The target was the peptidase M20 dimerisation domain-containing protein from Gemella.

Target sequence: MHTYLVNIFGKGGHGAEPHEAIDTTVITGEFVRKTAKYKNIEIISVKSGAAFNVISGKAEINLKTDNLEQLKSILASLLIYYGEQTRFEIIDI

Starting antibody Fv, numbered sequentially along each chain: VH: QVQLVQSGAEVKKPGASVKVSCKAFGYTSTYYLMHWVRQAPGQGLEWVGWIFIKYGYKNYAQKFQGRVTMTRDTSISTAYMELSRLRSDDTAVYYCARLPVPDPDLGIWGQGTMVTVSS VL: DIQMTQSPSSVSASVGDRVTIACRASESVRNKLNWYQQRPGKAPQLLIYAASSLHSGVPSRFSGSGSGTDFTLTINSLQPEDFATYYCQQHFYIQYTFGGGTKLEIK

Structure prediction before any mutation:
């Protein structure tokens, strides 16, 4: 098992203009949901949200897994639903 | 006018490999999954796997793990599926497809490639 | 991992009949369930997405229902062009799964 930092990038914005933003808090919730069935993935912590009345453009997820390729494919399959303004990066820590 | 055009039929002996190509026409975006689905004669649809065209990430059905490799070349808008260590029960029509997910209007299938494995 | 079980595997029916096809997922797929029609010699075509939403251009005699693990495709007033094989397909998990298919034959 190895620890990774997963950064998910969306398109942030102000709460008054939510239709133009891609909220990483929503994406993070779906990620947690989709990973719940995988016993080899342990979520340590989640951070999404930057300021009051701001839709989050970044989420940070600390997790442990022994299968990096599986993690990449879960993230890819999730982000396809949000479009090409979303991306992720995985940092070995 | 979106279209997926696959390579031609293949006849292979057991133990060989086959590589099927799928060229996409009319697409300008690479932000999608290309799926491979096969159908043995008289049988149902069987999902083989997907490749994310932009990033090259892939996921395979457990049954094919270790025998299938999916690749793509975005410069010529072409995806590939290679299946190794062929056996007679790999005889099927192999489709590439953009499934109608998440957008129901963007689904399209290639014409299929018959792969026959016989001695 | 996820099994999609369709029943029946085949059905014979007459023009005008109502036909119901079931699909059961081994785990919840929420509403991430599509139905496809495959005519002989053709690639599958989308009928229903999100379990119950009718795809554009599909006749209103087709309908879908269900969520979670149990799903139903219904064809009201069967027409001759409806003889085909029908597949459910889940896309909630990263590995997609098709049901085994239901062959509909017109008497």
């Amino acid at each position: 098992m190895h620890t990774y930092l997963v950064n998910i990038f969306g398109k942030g914005g102000h709460g008054a203009e939510p239709h133009e933003a891609i909220d990483t808090t929503v994406i993070t919730g779906e990620f947690v949901r989709k990973t719940a069935k995988y016993k080899n993935i342990e979520i340590i912590s989640v951070k999404s949200g930057a300021a009051f009345n701001v839709i989050s453009g970044k989420a940070e997820i600390n997790l442990k897994t022994d299968n990096l390729e599986q993690l990449k494919s879960i993230l890819a399959s999730l982000l396809i639903y949000y479009g090409e303004q979303t991306r992720f990066e995985i940092i070995d820590i | 006018q979106v279209q997926l055009v696959q390579s031609g039929a293949e006849v292979k002996k057991p133990g060989a490999s086959v590589k099927v190509s799928c060229k996409a026409f009319g697409y300008t975006s690479t932000y999608y999954l290309m799926h491979w689905v096969r159908q043995a004669p008289g049988q149902g649809l069987e999902w083989v796997g997907w490749i994310f065209i932009k990033y090259g990430y892939k996921n395979y059905a457990q049954k094919f793990q270790g025998r299938v490799t999916m690749t793509r070349d975005t410069s010529i808008s072409t995806a590939y599926m290679e299946l190794s260590r062929l056996r007679s029960d790999d005889t099927a029509v192999y489709y590439c497809a953009r499934l109608p997910v998440p957008d129901p209007d963007l689904g399209i299938w290639g014409q299929g490639t018959m792969v026959t494995v016989s001695s | 991992d996820i099994q999609m079980t369709q029943s029946p595997s085949s059905v014979s029916a007459s023009v005008g009949d109502r036909v119901t096809i079931a699909c059961r997922a081994s785990e919840s797929v929420r509403n991430k369930l599509n139905w496809y029609q495959q005519r002989p010699g053709k690639a599958p075509q989308l009928l229903i997405y999100a379990a119950s939403s009718l795809h554009s251009g599909v006749p209103s005699r087709f309908s879908g229902s269900g969520s979670g693990t149990d799903f139903t495709l219904t064809i009201n007033s069967l027409q001759p062009e409806d003889f085909a094989t029908y597949y459910c397909q889940q896309h909630f998990y990263i590995q997609y799964t098709f049901g085994g298919g239901t062959k509909l034959e017109i008497k």

All structures and binding effects described here were computed, and none was tested by experiment.

## Design 1: light I94L

Light I94L exchanged a CDR-L3 isoleucine, which lay against target I74 and S77, for its isomer. When this mutation was applied to the starting antibody, binding was predicted to go down. No reliable structure of the complex emerged, so the cost of so conservative a change went unexplained.

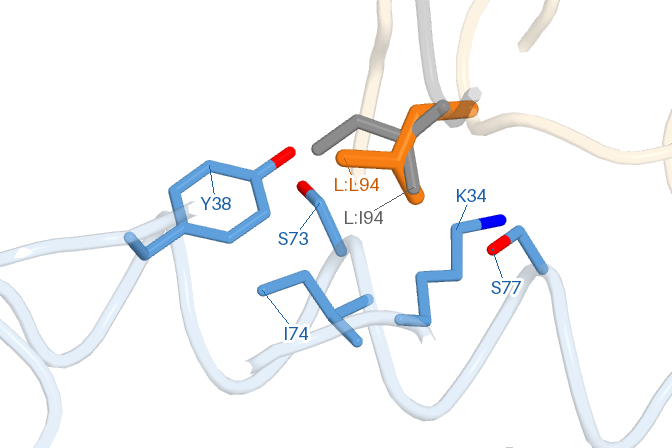
Light I94L is shown near target I74 and S77, with the old side chain gray, the new one orange and target residues blue. Each close-up shows one of several predicted models, with close polar atoms joined by dashes; some don't hold up in repeat predictions, and the text doesn't count them.

## Design 2: heavy F52D

Heavy F52D put aspartate in place of a CDR-H2 ring that covered target A76 and I80. Per the model, the mutation probably lowered affinity relative to the start. The aspartate could not be placed with confidence, but a short, charged side chain would likely be a poor partner for this nonpolar stretch of helix.

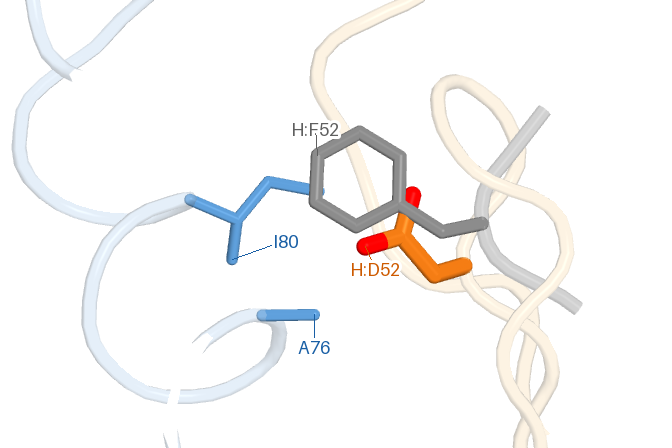
Heavy F52D is shown beside target A76 and I80.

## Design 3: heavy F52M+Y57L+N59L

Heavy F52M+Y57L+N59L changed CDR-H2 more broadly. Heavy F52 had touched target A76 and I80, heavy Y57 had rested against target K72, A76 and F88, and heavy N59 had hydrogen-bonded to target S73. Predicted binding after these mutations was weaker, leaving the start as the running best. The geometry was uncertain. Losing broad aromatic surfaces was a plausible cause, although no single mutation could be blamed.

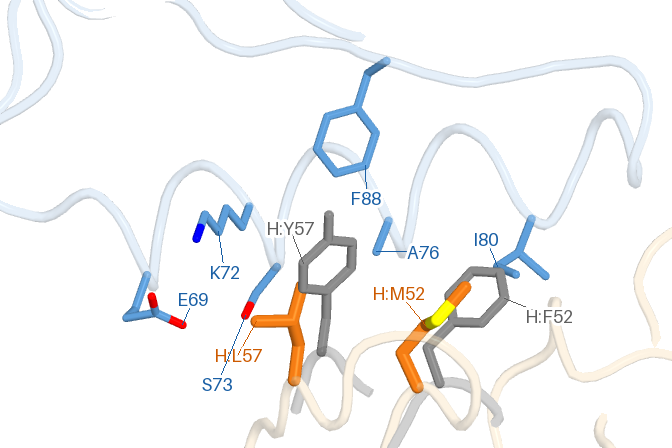
Heavy F52M+Y57L is shown with target K72, A76, I80 and F88.

## Design 4: heavy V101K + light Y93E

Heavy V101K replaced a valine touching target Y81, while light Y93E replaced a tyrosine lying against target K37. With both in place, computed affinity was roughly maintained, and neither was kept. Light E93 formed a salt bridge with target K37, whereas heavy K101 only grazed target I80. A gain may have offset a loss, or both changes may have mattered little.

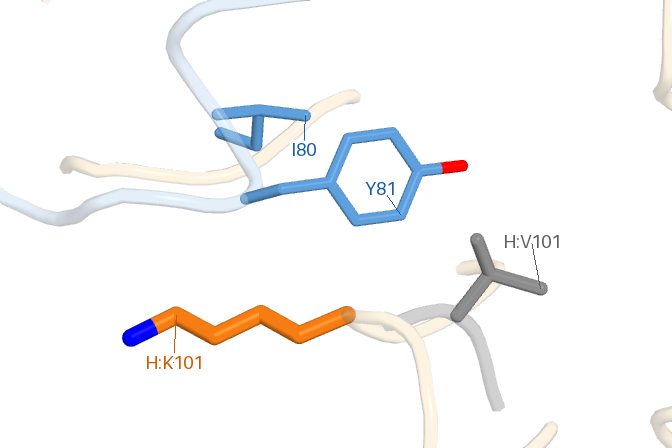
Heavy V101K is shown near target I80 and Y81.

## Design 5: heavy Y31F

Heavy Y31F removed a hydroxyl from CDR-H1. The tyrosine had contacted target I80, G83 and E84 and hydrogen-bonded to target G83 and T86. When the mutation was applied, binding was predicted to go up, and this design became the running best.

The phenylalanine lost the hydrogen bonds but kept the other contacts and also reached target L79. Interface hydrogen bonds must repay the cost of taking polar groups out of water, so a purely nonpolar ring may have suited this site better.

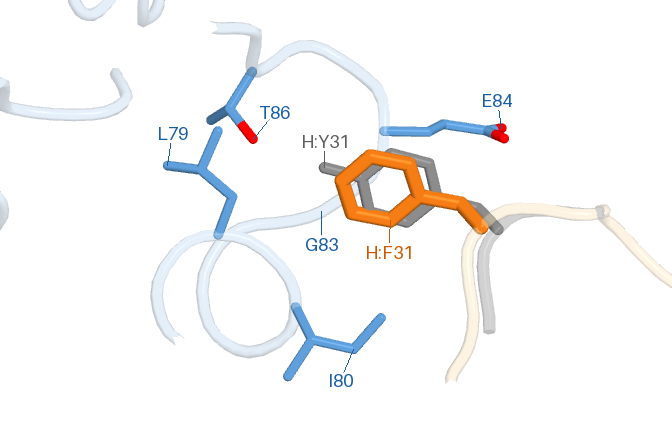
Heavy Y31F is shown among target L79, I80, G83, E84 and T86.

## Design 6: heavy P102Q + light F92D

Heavy P102Q replaced a proline resting on target Y81. Light F92D replaced a phenylalanine that lay against target R33 and hydrogen-bonded through its backbone to target K34. Per the model, the pair probably raised affinity, and both joined heavy Y31F in the running best.

Heavy Q102 stayed against target Y81 and added a hydrogen bond to its backbone. Light D92 kept its backbone bond and formed a salt bridge with target R33. Either gain could have outweighed the new proximity of like charges at light R30 and target K34.

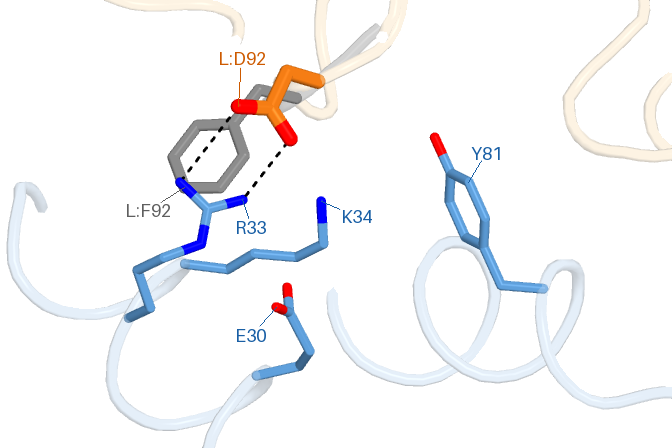
Light F92D is shown with target E30, R33, K34 and Y81.

## Design 7: light I94D

Light I94D introduced a charge where isoleucine, in the running best, touched target S73 and I74. Predicted binding after the mutation was about the same, and isoleucine was retained. The aspartate hydrogen-bonded to target Y38. Elsewhere, the backbone of light D92 gained a bond to target R33, while that of heavy K58 lost its bond to target S73. The new polar contacts apparently balanced what was given up.

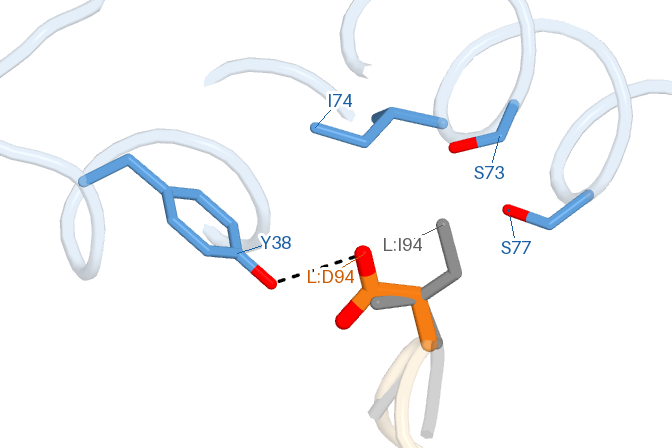
Light I94D is shown near target Y38, S73, I74 and S77.

## Design 8: heavy W50T + light I94W

Heavy W50T shrank a side chain that met target S73, and light I94W enlarged one that met target S73 and I74. With this pair, computed affinity worsened greatly. Light W94 contacted target Y38, I74 and S77 and hydrogen-bonded to that tyrosine, but heavy T50 made no lasting contact. Loss of the heavy-chain ring may have been costly, though strain from the added light-chain bulk could not be excluded.

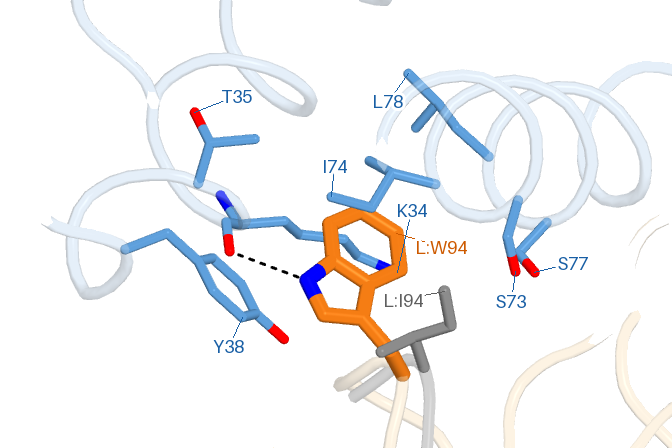
Light I94W is shown with target Y38, S73, I74, S77 and their neighbors.

## Design 9: heavy L33I+V101R + light Y93D

Heavy L33I+V101R was combined with light Y93D. Heavy L33 had touched target I80, heavy V101 target I80 and Y81, and light Y93 target K37. When these mutations were applied, binding was expected to fall.

Heavy I33 still touched target I80, and light D93 gained a salt bridge to target K37 and a hydrogen bond to target Y38. Heavy R101 bonded to the backbone of target S77 but brought its positive charge near target K34. That repulsion, along with packing lost at light H91 and I94, may have outweighed the gains.

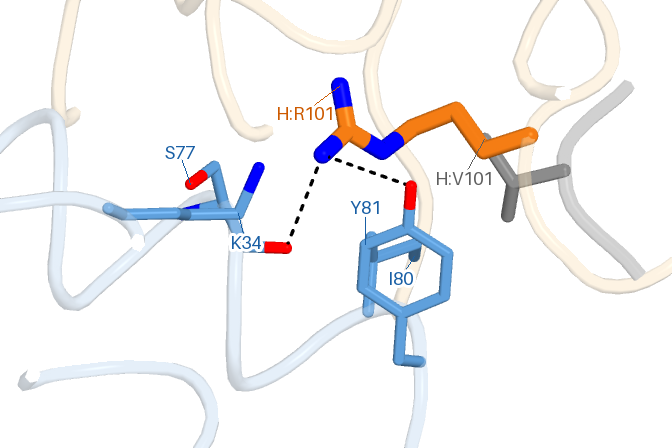
Heavy V101R is shown beside target K34, S77, I80 and Y81.

## Design 10: heavy L33Y

Heavy L33Y placed a hydroxyl-bearing ring where leucine touched target I80. Per the model, it probably lowered affinity by a large margin. The tyrosine kept that contact and hydrogen-bonded to the backbone of target A76 and S77, so the contacts alone did not explain the loss. One possibility was that burying a hydroxyl against the helix cost more than its bonds returned.

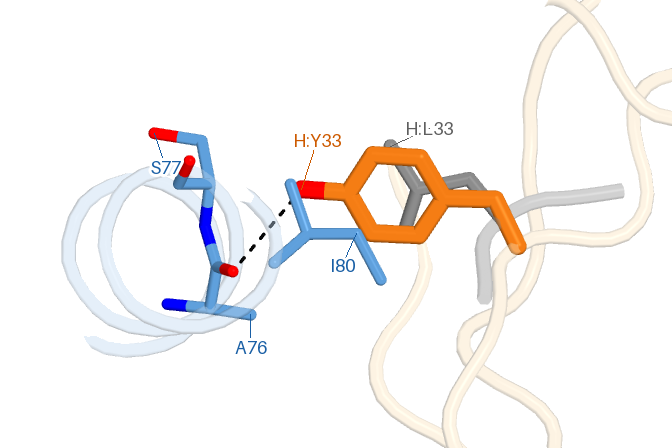
Heavy L33Y is shown with target A76, S77 and I80.

## Design 11: heavy K58A

Heavy K58A trimmed a lysine whose backbone hydrogen-bonded to target S73. Modeled binding afterward was essentially the same, and design 6 remained the running best. The alanine only brushed target S73, while heavy N59 picked up a hydrogen bond to that serine. The lysine side chain therefore seemed to contribute little.

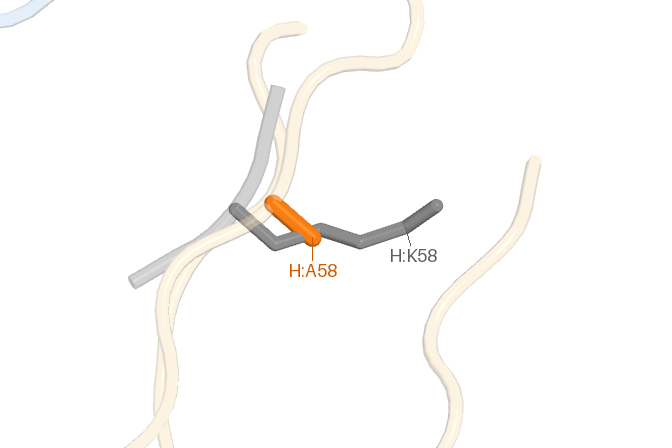
Heavy K58A is shown with no target residue close enough to be drawn.

## Design 12: heavy F31I+Y32R + light D92Q

Heavy F31I+Y32R was paired with light D92Q. Heavy F31 had nestled against target L79, I80, G83 and E84, heavy Y32 had skimmed target I80, and light D92 had formed the salt bridge to target R33. With these changes, predicted affinity worsened sharply. The model settled on no dependable arrangement. Losing the ring at heavy 31, adding a charge beside it or removing the salt bridge could each have contributed.

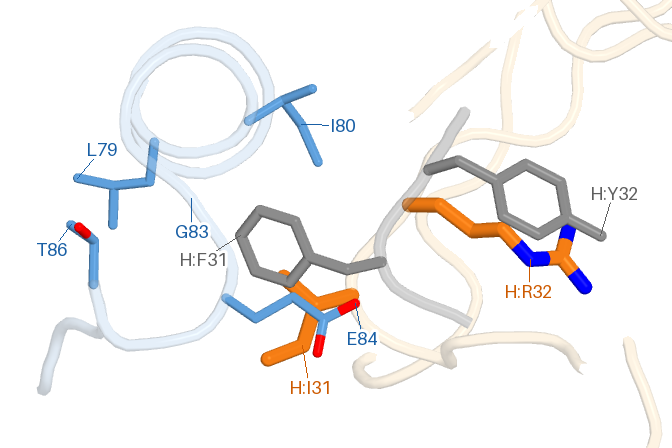
Heavy F31I+Y32R is shown near target L79, I80, G83, E84 and T86.

## Design 13: heavy F31W+Y57R

Heavy F31W+Y57R enlarged the ring beside target L79, I80, G83 and E84 and replaced the tyrosine against target K72, A76 and F88. When both mutations were applied, binding was predicted to drop steeply. The new contacts could not be established. Tryptophan may have been too large for its site, or arginine may have been repelled by target K72.

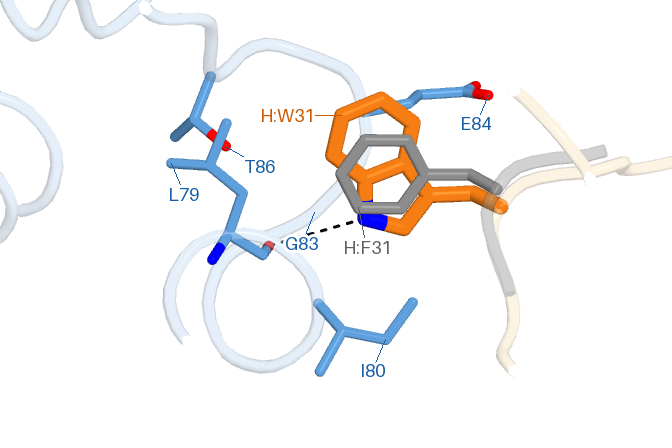
Heavy F31W is shown among target L79, I80, G83, E84 and T86.

## Design 14: heavy F31D

Heavy F31D exchanged the ring contacting target L79, I80, G83 and E84 for a small acid. Per the model, this probably reduced affinity greatly. No trustworthy structure was obtained, but aspartate would be expected to cover the nonpolar residues poorly and to repel target E84.

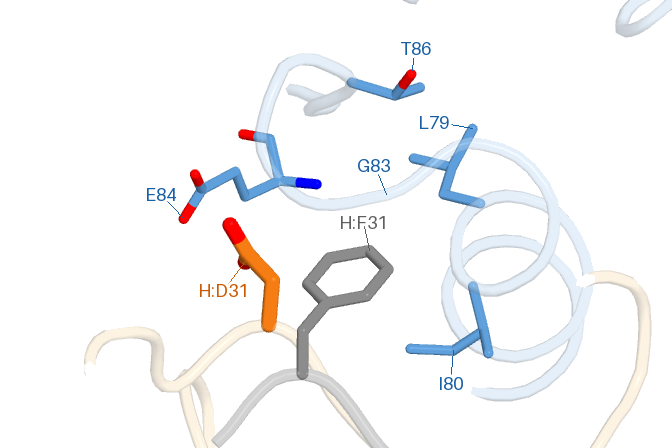
Heavy F31D is shown with target L79, I80, G83, E84 and T86.

## Design 15: heavy L33F+Q102R + light Q95D

Heavy L33F+Q102R and light Q95D were made in design 6. Heavy L33 had touched target I80, heavy Q102 had engaged target Y81, and light Q95 had made no persistent contact. Predicted binding after these mutations was stronger, making this the running best.

Heavy F33 spread across target A76, S77 and I80, and heavy F52 now also reached target L79. Heavy R102 preserved the contact and hydrogen bond with target Y81, although light H91 lost its hold on that residue. Light D95 still had no regular partner. Wider coverage of the helix without the hydroxyl of design 10 was a plausible explanation, but the mutations were not tested separately.

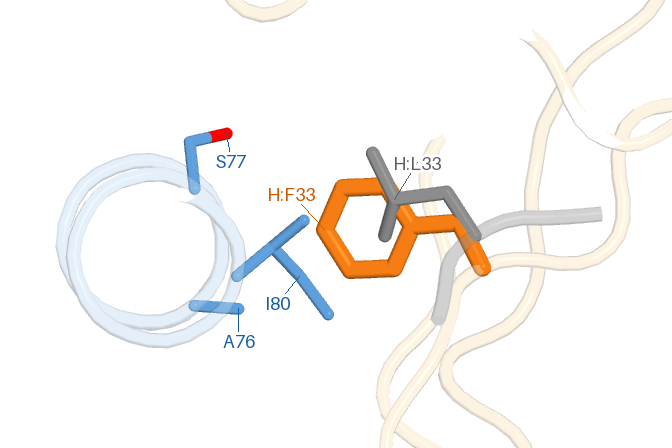
Heavy L33F is shown beside target A76, S77 and I80.

## What the predictions favored

Design 15 was the best overall, with predicted binding far stronger than that of the start. It carried heavy Y31F+L33F+P102R and light F92D+Q95D.

Final sequence: VH: QVQLVQSGAEVKKPGASVKVSCKAFGYTSTFYFMHWVRQAPGQGLEWVGWIFIKYGYKNYAQKFQGRVTMTRDTSISTAYMELSRLRSDDTAVYYCARLPVRDPDLGIWGQGTMVTVSS VL: DIQMTQSPSSVSASVGDRVTIACRASESVRNKLNWYQQRPGKAPQLLIYAASSLHSGVPSRFSGSGSGTDFTLTINSLQPEDFATYYCQQHDYIDYTFGGGTKLEIK

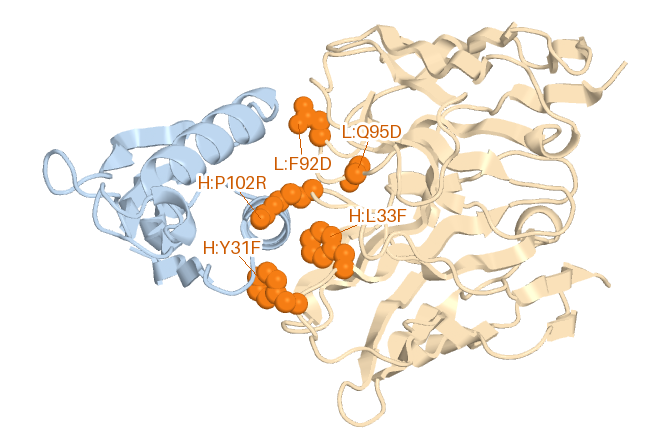
The final complex is shown with the target pale blue, the binder pale orange and side chains that differ from the start as orange spheres.

The predictions favored an aromatic heavy-chain surface over the target helix from K72 to Y81, especially around A76, L79 and I80. Phenylalanine was preferred at heavy 31 and 33, alongside heavy W50, F52 and Y57. Polar contacts flanked this surface: a long polar side chain at heavy 102 reached the backbone of target Y81, an acid at light 92 paired with target R33, and light R30 paired with target E30. Heavy 58 tolerated alanine, and light 94 tolerated aspartate, although leucine there fared worse in the starting antibody.

The predictions disfavored acids at heavy 31 or 52, tyrosine hydroxyls at heavy 31 and especially 33, and the combinations that removed the rings at heavy 50 or 57. On the nonpolar face of this helix, they tended to reward well-fitted rings over additional hydrogen bonds.